Side-chain replacements in a minibinder against a TetR/AcrR family regulator

The target was a TetR/AcrR family transcriptional regulator from Mycobacteriales.

Target sequence: MASHPPPDRPAELKGDARRDRWHSHRASVRAELIEATIRAIDAHGADLSIDDVVKTAGIPRPKLYRFFGDKVELLAAVSGRVQELIVARVTPHLDPTGPVRDAVRTALSAYIELVAERPNLFHFIVSSQVVTSFGAARLLEDGRPLSDTVADFFSGVLRLRGANGDNTQFVVDSMLGAIGLGVLRWLNEPVITARELTDELTAFAWGALSATAAARGLTLDPDAPLLPIPQLRERTRPSR

Starting binder sequence: MSFEEWAKSLSKEQLKDYIKLKANHAKFRYGFKKADDYIKKIENIGDAEEILKILLDFLEKFEEDIEKQ

Computed backbone of the complex, before any changes:
Amino acid sequence: MASHPPPDRPAELKGDARRDRWHSHRASVRAELIEATIRAIDAHGADLSIDDVVKTAGIPRPKLYRFFGDKVELLAAVSGRVQELIVARVTPHLDPTGPVRDAVRTALSAYIELVAERPNLFHFIVSSQVVTSFGAARLLEDGRPLSDTVADFFSGVLRLRGANGDNTQFVVDSMLGAIGLGVLRWLNEPVITARELTDELTAFAWGALSATAAARGLTLDPDAPLLPIPQLRERTRPSR
Amino acid sequence: MSFEEWAKSLSKEQLKDYIKLKANHAKFRYGFKKADDYIKKIENIGDAEEILKILLDFLEKFEEDIEKQ
Repeated sequence: MASHPPPDRPAELKGDARRDRWHSHRASVRAELIEATIRAIDAHGADLSIDDVVKTAGIPRPKLYRFFGDKVELLAAVSGRVQELIVARVTPHLDPTGPVRDAVRTALSAYIELVAERPNLFHFIVSSQVVTSFGAARLLEDGRPLSDTVADFFSGVLRLRGANGDNTQFVVDSMLGAIGLGVLRWLNEPVITARELTDELTAFAWGALSATAAARGLTLDPDAPLLPIPQLRERTRPSR
Repeated sequence: MSFEEWAKSLSKEQLKDYIKLKANHAKFRYGFKKADDYIKKIENIGDAEEILKILLDFLEKFEEDIEKQ
């Protein structure tokens, strides 16, 4: 008997536009609070309190709590954002058409440069991943963008080369975890150059990836293009 | 073998993998704004020849975008 009238009139569109502006504003403020917390980490280190965030960022404590229920929720959001920064620095170097060892090297070089530029963010990520089981489980669920990015890339390459691409996340997580500890060690004991560290960790990462491919029947050539290089010159090009 | 001949030898799943890999690279390395549109466009297509046409269109549009930079 009773039913909703169809909401396909301009009045419904006006209501949706107002809700979109409210959500956009709230998302913008939330993003500002996250960036302010990142600045506090850069300035004061990974082991900051809510009071440190409030003081450094100039944010009233009640405003902060309107967006985050507690410190764990805030730091999980910050961890997610820091992971996005890492992905943004690394992903441009994941070229599926260039030599795979070069892609690994340039990605690692970019990662190590980011760590050297902003060491407190790296310490924050590592520290948050070794927190208590409850806190660690929440942060790990929010902080997988880099692992998923690399695993999806490697899986796609394997499948394109006719190999099994399933379940690469375990070797990728293992590889990234080991690299993270190696970079942490280097940051605390910089007895070799960043270039030397990059060379060492490239050899390690290549070993993990090439062994995984070989176990799946694919021999990777470190110096060959990962996929056939497209040559589109057969298409007509305008005379210049 | 030309790139188009090589691409014709791929399964529909492999063509989708190629588009996803190369479009993500174009997005993150070069800021190619249409990358996600191409990835979404192929999600529900089951015809390999249609996916191949989308791949070739993507590569052409990406090359044009790079030349404008």

All structures and binding effects described here came from computation rather than measurement.

(1) The first candidate carried S2R, D17Y and L59I. In the starting binder, which served as the initial baseline, S2 made no lasting target contact, D17 (helix 2) lay against target R159 and L160 and formed a salt bridge with R159, and L59 (helix 4) rested on target L232. The candidate looked like a worse predicted binder than the baseline. Y17 hydrogen-bonded to R159 but left L160, I59 lost L232, R2 stayed free, and binder Q14 lost its hydrogen bond to the R159 backbone. Giving up the charge pair was a plausible cost, although no replacement was tested alone.

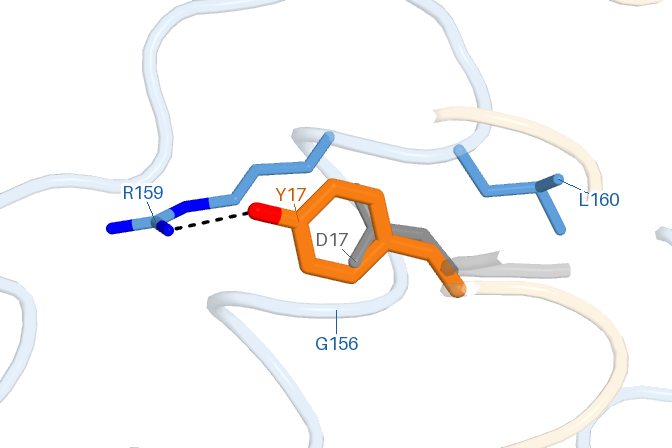
D17Y near target G156, R159 and L160, with the old side chain in gray, the new one in orange and target residues in blue. Here and below, any dashes link polar atoms that lie close in one sampled model; a bond that most other predictions lack is treated as absent in the text.

(2) I66L altered a helix 4 residue with no persistent target contact. Predicted binding was on par with the baseline, which was retained. L66 only grazed target L232, probably too lightly for the exchange of one aliphatic isomer for another to matter.

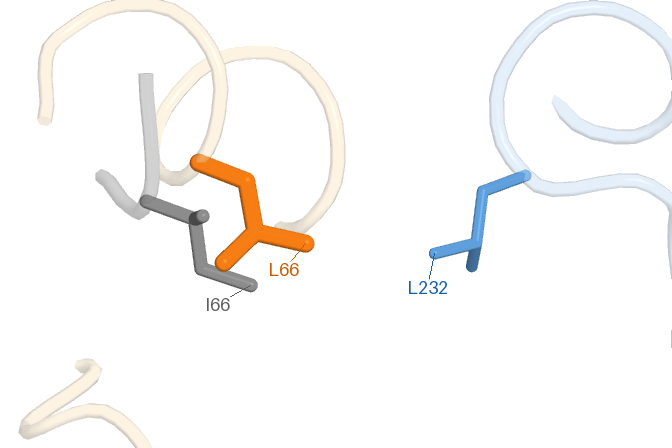
I66L beside target L232.

(3) H25F, F28R and R29K were combined in helix 2, where H25 had contacted target D95 and P96, F28 had covered T91 and P92, and R29 had touched P92. Relative to the baseline, they did not appreciably alter the modelled association and were not kept. All retained their partners and F25 also reached target L94, but binder L21 lost P96 and binder K22 lost its hydrogen bond to T97. Either this patch tolerated varied side chains or gains and losses cancelled.

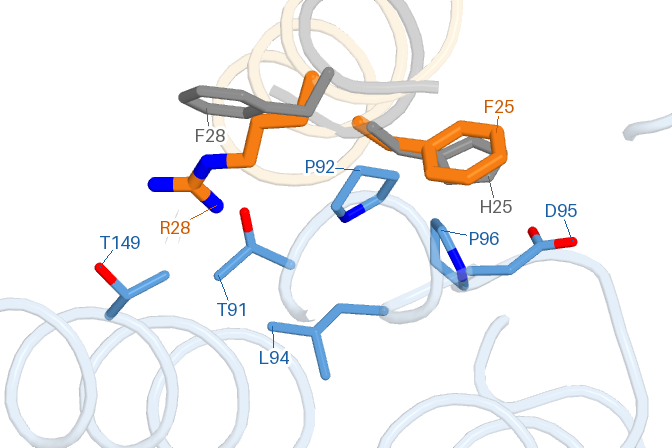
H25F and F28R with target T91, P92, L94, D95, P96 and T149.

(4) L21K replaced the helix 2 leucine that sat against target P96, F153, G156 and V157. The candidate was predicted to bind far less readily than the baseline. No reliable binding arrangement emerged, so new contacts could not be assigned. Burying a charge in this nonpolar pocket, without a compensating partner, was the likely penalty.

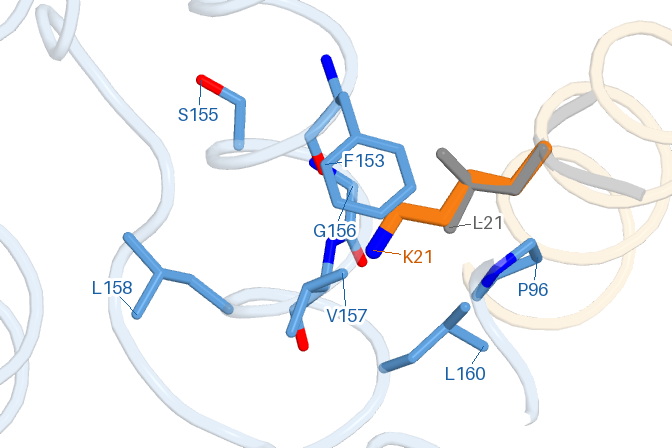
L21K, laid onto the earlier design's pose, among target P96, F153, G156, V157 and neighboring residues.

(5) Y18I removed an aromatic ring in helix 2 that had lain on target L160 and L227. This candidate looked like a much worse binder than the baseline in the prediction. I18 still touched both leucines, but the binder shifted. Its F3 lost target P230, L21 lost V157 and K22 lost the T97 hydrogen bond, while D17 gained G156 and H25 gained P92, including a backbone hydrogen bond. The shorter, branched side chain probably could not fill the space that tyrosine had occupied.

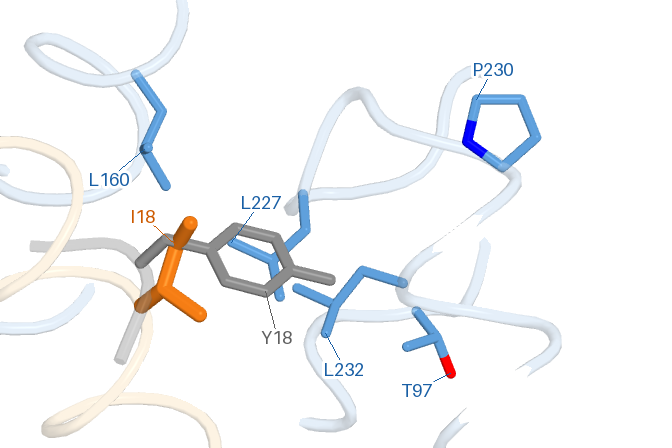
Y18I with target T97, L160, L227, P230 and L232.

(6) F28N placed a small amide where the helix 2 phenylalanine had covered target T91 and P92. Predicted binding was tighter, and the candidate became the baseline. N28 touched only T91. Elsewhere in the binder, Y18 and H25 gained hydrogen bonds to the backbones of target P228 and P92, respectively, and K22 lost its bond to T97. A smaller residue at this edge may have let the helix settle more favorably.

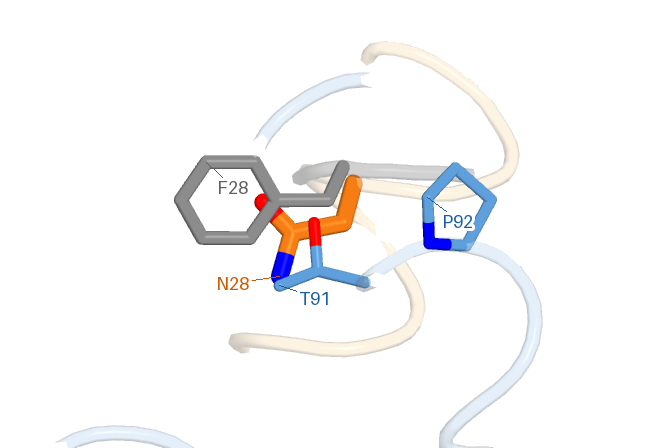
F28N beside target T91 and P92.

(7) Q14M replaced a helix 2 glutamine that hydrogen-bonded to the backbone of target R159 and touched L160. Relative to the baseline, it weakened the computed association and was discarded. M14 kept the L160 contact but not the hydrogen bond, and binder H25 lost its bond to P92. Methionine is similar in size but lacks the amide, suggesting that the polar link to the target backbone mattered.

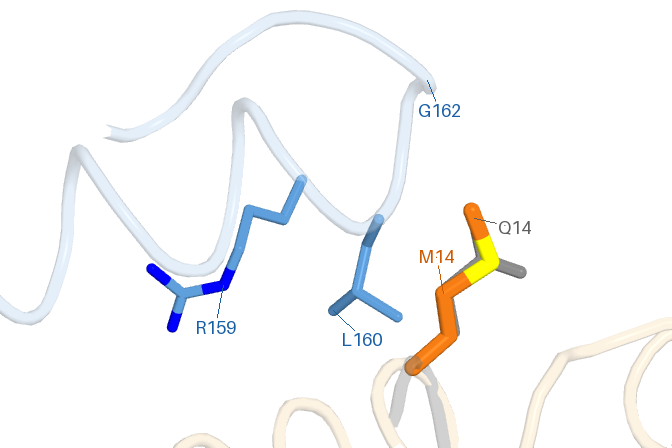
Q14M near target R159, L160 and G162.

(8) F3Y was paired with E60Q. F3 (helix 1) had rested on target P230, and E60 (helix 4) had brushed L232. The candidate was expected to bind less readily than the baseline. Y3 stayed on P230, whereas Q60 made no lasting contact. Binder Q14 gained a hydrogen bond to the target L160 backbone and D17 moved from L160 toward R159, but Y18 and H25 lost their backbone hydrogen bonds. Those losses may have outweighed the gains, though neither replacement could be singled out.

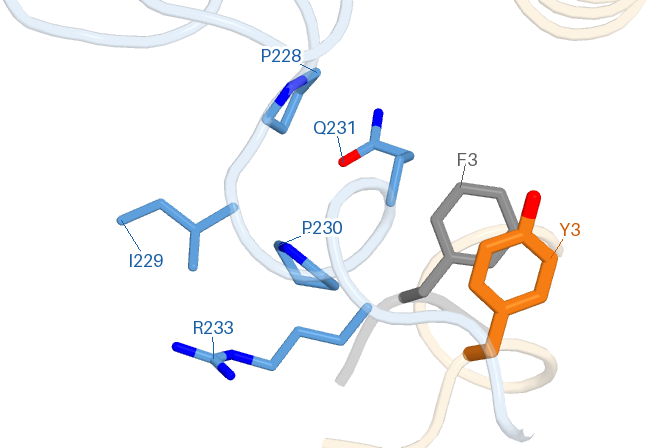
F3Y alongside target P228, I229, P230, Q231 and R233.

(9) W6Y, K22M and K68A were introduced together. W6 (helix 1) had lain on target P228, K22 (helix 2) by now only skimmed P96 and T97, and K68 (helix 4) had no regular partner. The candidate looked like a better predicted binder, and all three replacements entered the baseline. Y6 kept P228, M22 settled against T97 and L227, and A68 remained free. Binder L10 gained target L160, and H25 exchanged its hydrogen bond to P92 for one to D95. Uncharged methionine plausibly suited this partly nonpolar surface better than lysine, but its contribution was not isolated.

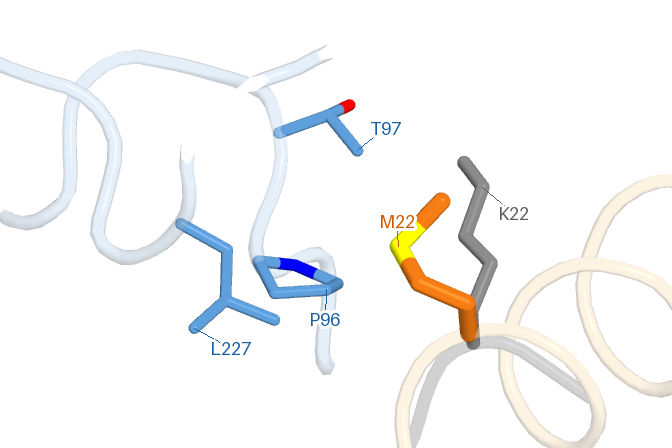
K22M with target P96, T97 and L227.

(10) M22N and R29W altered helix 2 residues that had contacted target T97 and L227, and target P92, respectively. Predicted binding was far looser than for the baseline. The complex could not be modelled reliably, so contacts offered no explanation. Asparagine may have been too short and polar, or tryptophan too bulky.

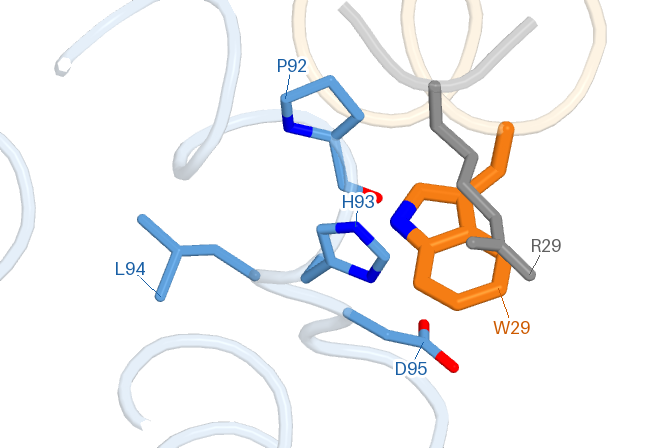
R29W near target P92, H93, L94 and D95.

(11) This candidate combined R29K, I66L and Q69N. R29 had touched target P92, while I66 and the terminal Q69 had no stable contacts. Relative to the baseline, the modelled association was essentially unchanged, and the replacements were dropped. K29 kept P92 and formed a salt bridge with target D95, L66 again grazed L232, and N69 remained free. The new salt bridge may have added little because exposed charges are already well solvated.

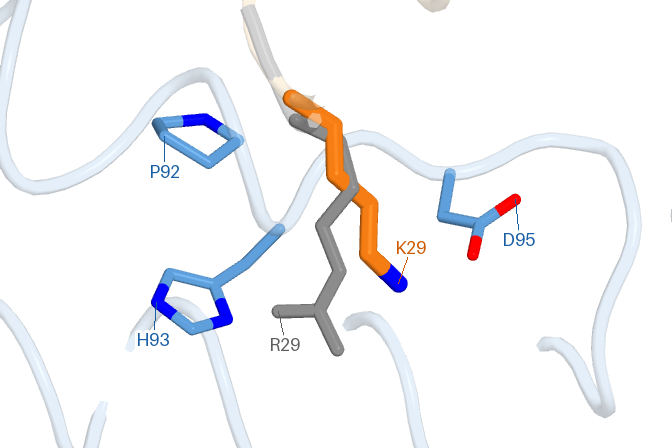
R29K with target P92, H93 and D95.

(12) F3Y was next combined with M22E. F3 had rested on target P230, and M22 on T97 and L227. The candidate was predicted to bind much less readily than the baseline. Y3 moved to I229 and L232, while E22 kept L227, lost T97 and formed a salt bridge with target R233. Binder Q14 gained a hydrogen bond to the L160 backbone, but D17 lost L160 and L21 lost G156. A carboxylate beside L227 may have been unfavorable despite the charge pair, although F3Y, also present in candidate 8, could have contributed.

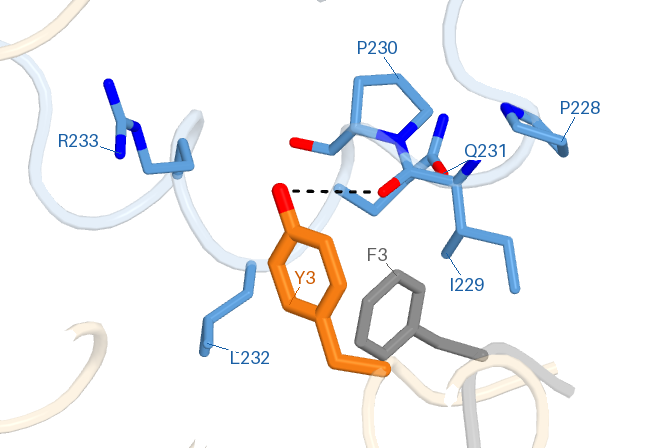
F3Y with target residues P228 through R233.

(13) K8R changed a helix 1 lysine that had no sustained target contact. The candidate looked like neither a better nor a worse predicted binder, and the baseline stood. R8 also stayed clear of the target, as might be expected for a charge-preserving exchange outside the interface.

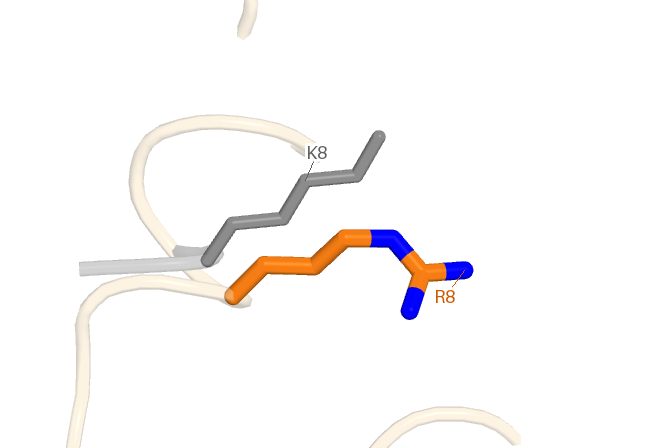
K8R, with no target residue close enough to be drawn.

(14) Q14A, L21F and E63Y were tested together. Q14 had bonded to the target R159 backbone and touched L160, L21 had contacted F153, G156, V157 and L227, and E63 (helix 4) had formed a salt bridge with R233. Predicted binding was far looser than for the baseline. A14 scarcely reached R159 and L160, F21 added L160 to the leucine's partners, and Y63 lay against L232 and R235 without the salt bridge. Binder D17 gained target G156, H25 lost its bond to D95, and N28 slid from T91 to P92. Both the lost polar links and crowding by the ring at position 21 were possible causes.

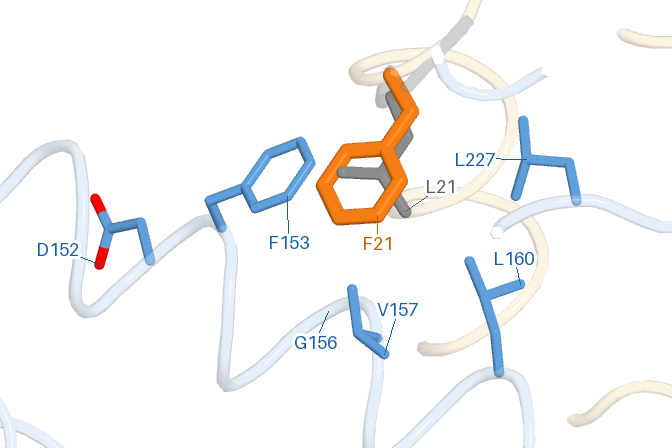
L21F among target D152, F153, G156, V157, L160 and L227.

(15) L21I was paired with E60K. L21 had contacted target F153, G156, V157 and L227, and E60 had lightly touched L232. Relative to the baseline, the pair strengthened the predicted association and was adopted. I21 kept the leucine's partners and added P96, while K60 had no lasting contact and binder M22 lost L227. Isoleucine's branching may have fitted the pocket better, but an effect of the charge reversal at position 60 could not be excluded.

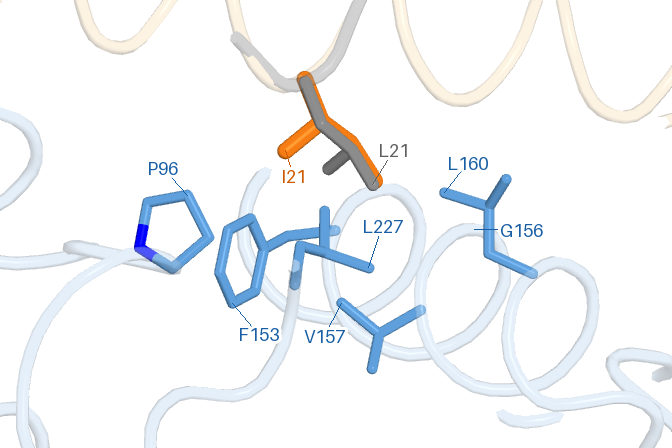
L21I among target P96, F153, G156, V157, L160 and L227.

Candidate 15 was the best design overall. It carried W6Y, L21I, K22M, F28N, E60K and K68A, had a confidently modelled interface, and was predicted to bind far better than the starting design.

Final binder sequence: MSFEEYAKSLSKEQLKDYIKIMANHAKNRYGFKKADDYIKKIENIGDAEEILKILLDFLKKFEEDIEAQ

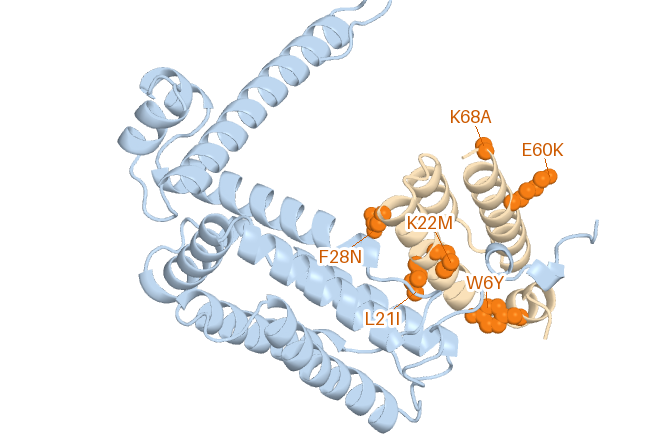
The final complex, with the target in pale blue, the binder in pale orange and side chains that differ from the start as orange spheres.

Overall, the predictions favored an interface carried by binder helix 2. Its center was a medium-sized aliphatic residue at position 21, facing target P96, F153, G156 and V157, together with tyrosine at 18, covering L160 and L227 and bonding to the P228 backbone. Target R159 was best met by an amide at binder position 14 and, less certainly, a carboxylate at 17. The preferred design also had methionine at 22 against T97, histidine at 25 beside D95, a small polar residue at 28 near T91, and helix 1 aromatics at 3 and 6 over P230 and P228.

The predictions argued most directly against lysine at binder position 21, isoleucine at 18 and methionine at 14. Tyrosine at 3 or 17, phenylalanine at 21, asparagine or glutamate at 22 and tryptophan at 29 were disfavored only in combination with other replacements. Conservative changes at 8, 29 and 66 brought no predicted gain, and additional contacts or salt bridges did not by themselves signal a better design.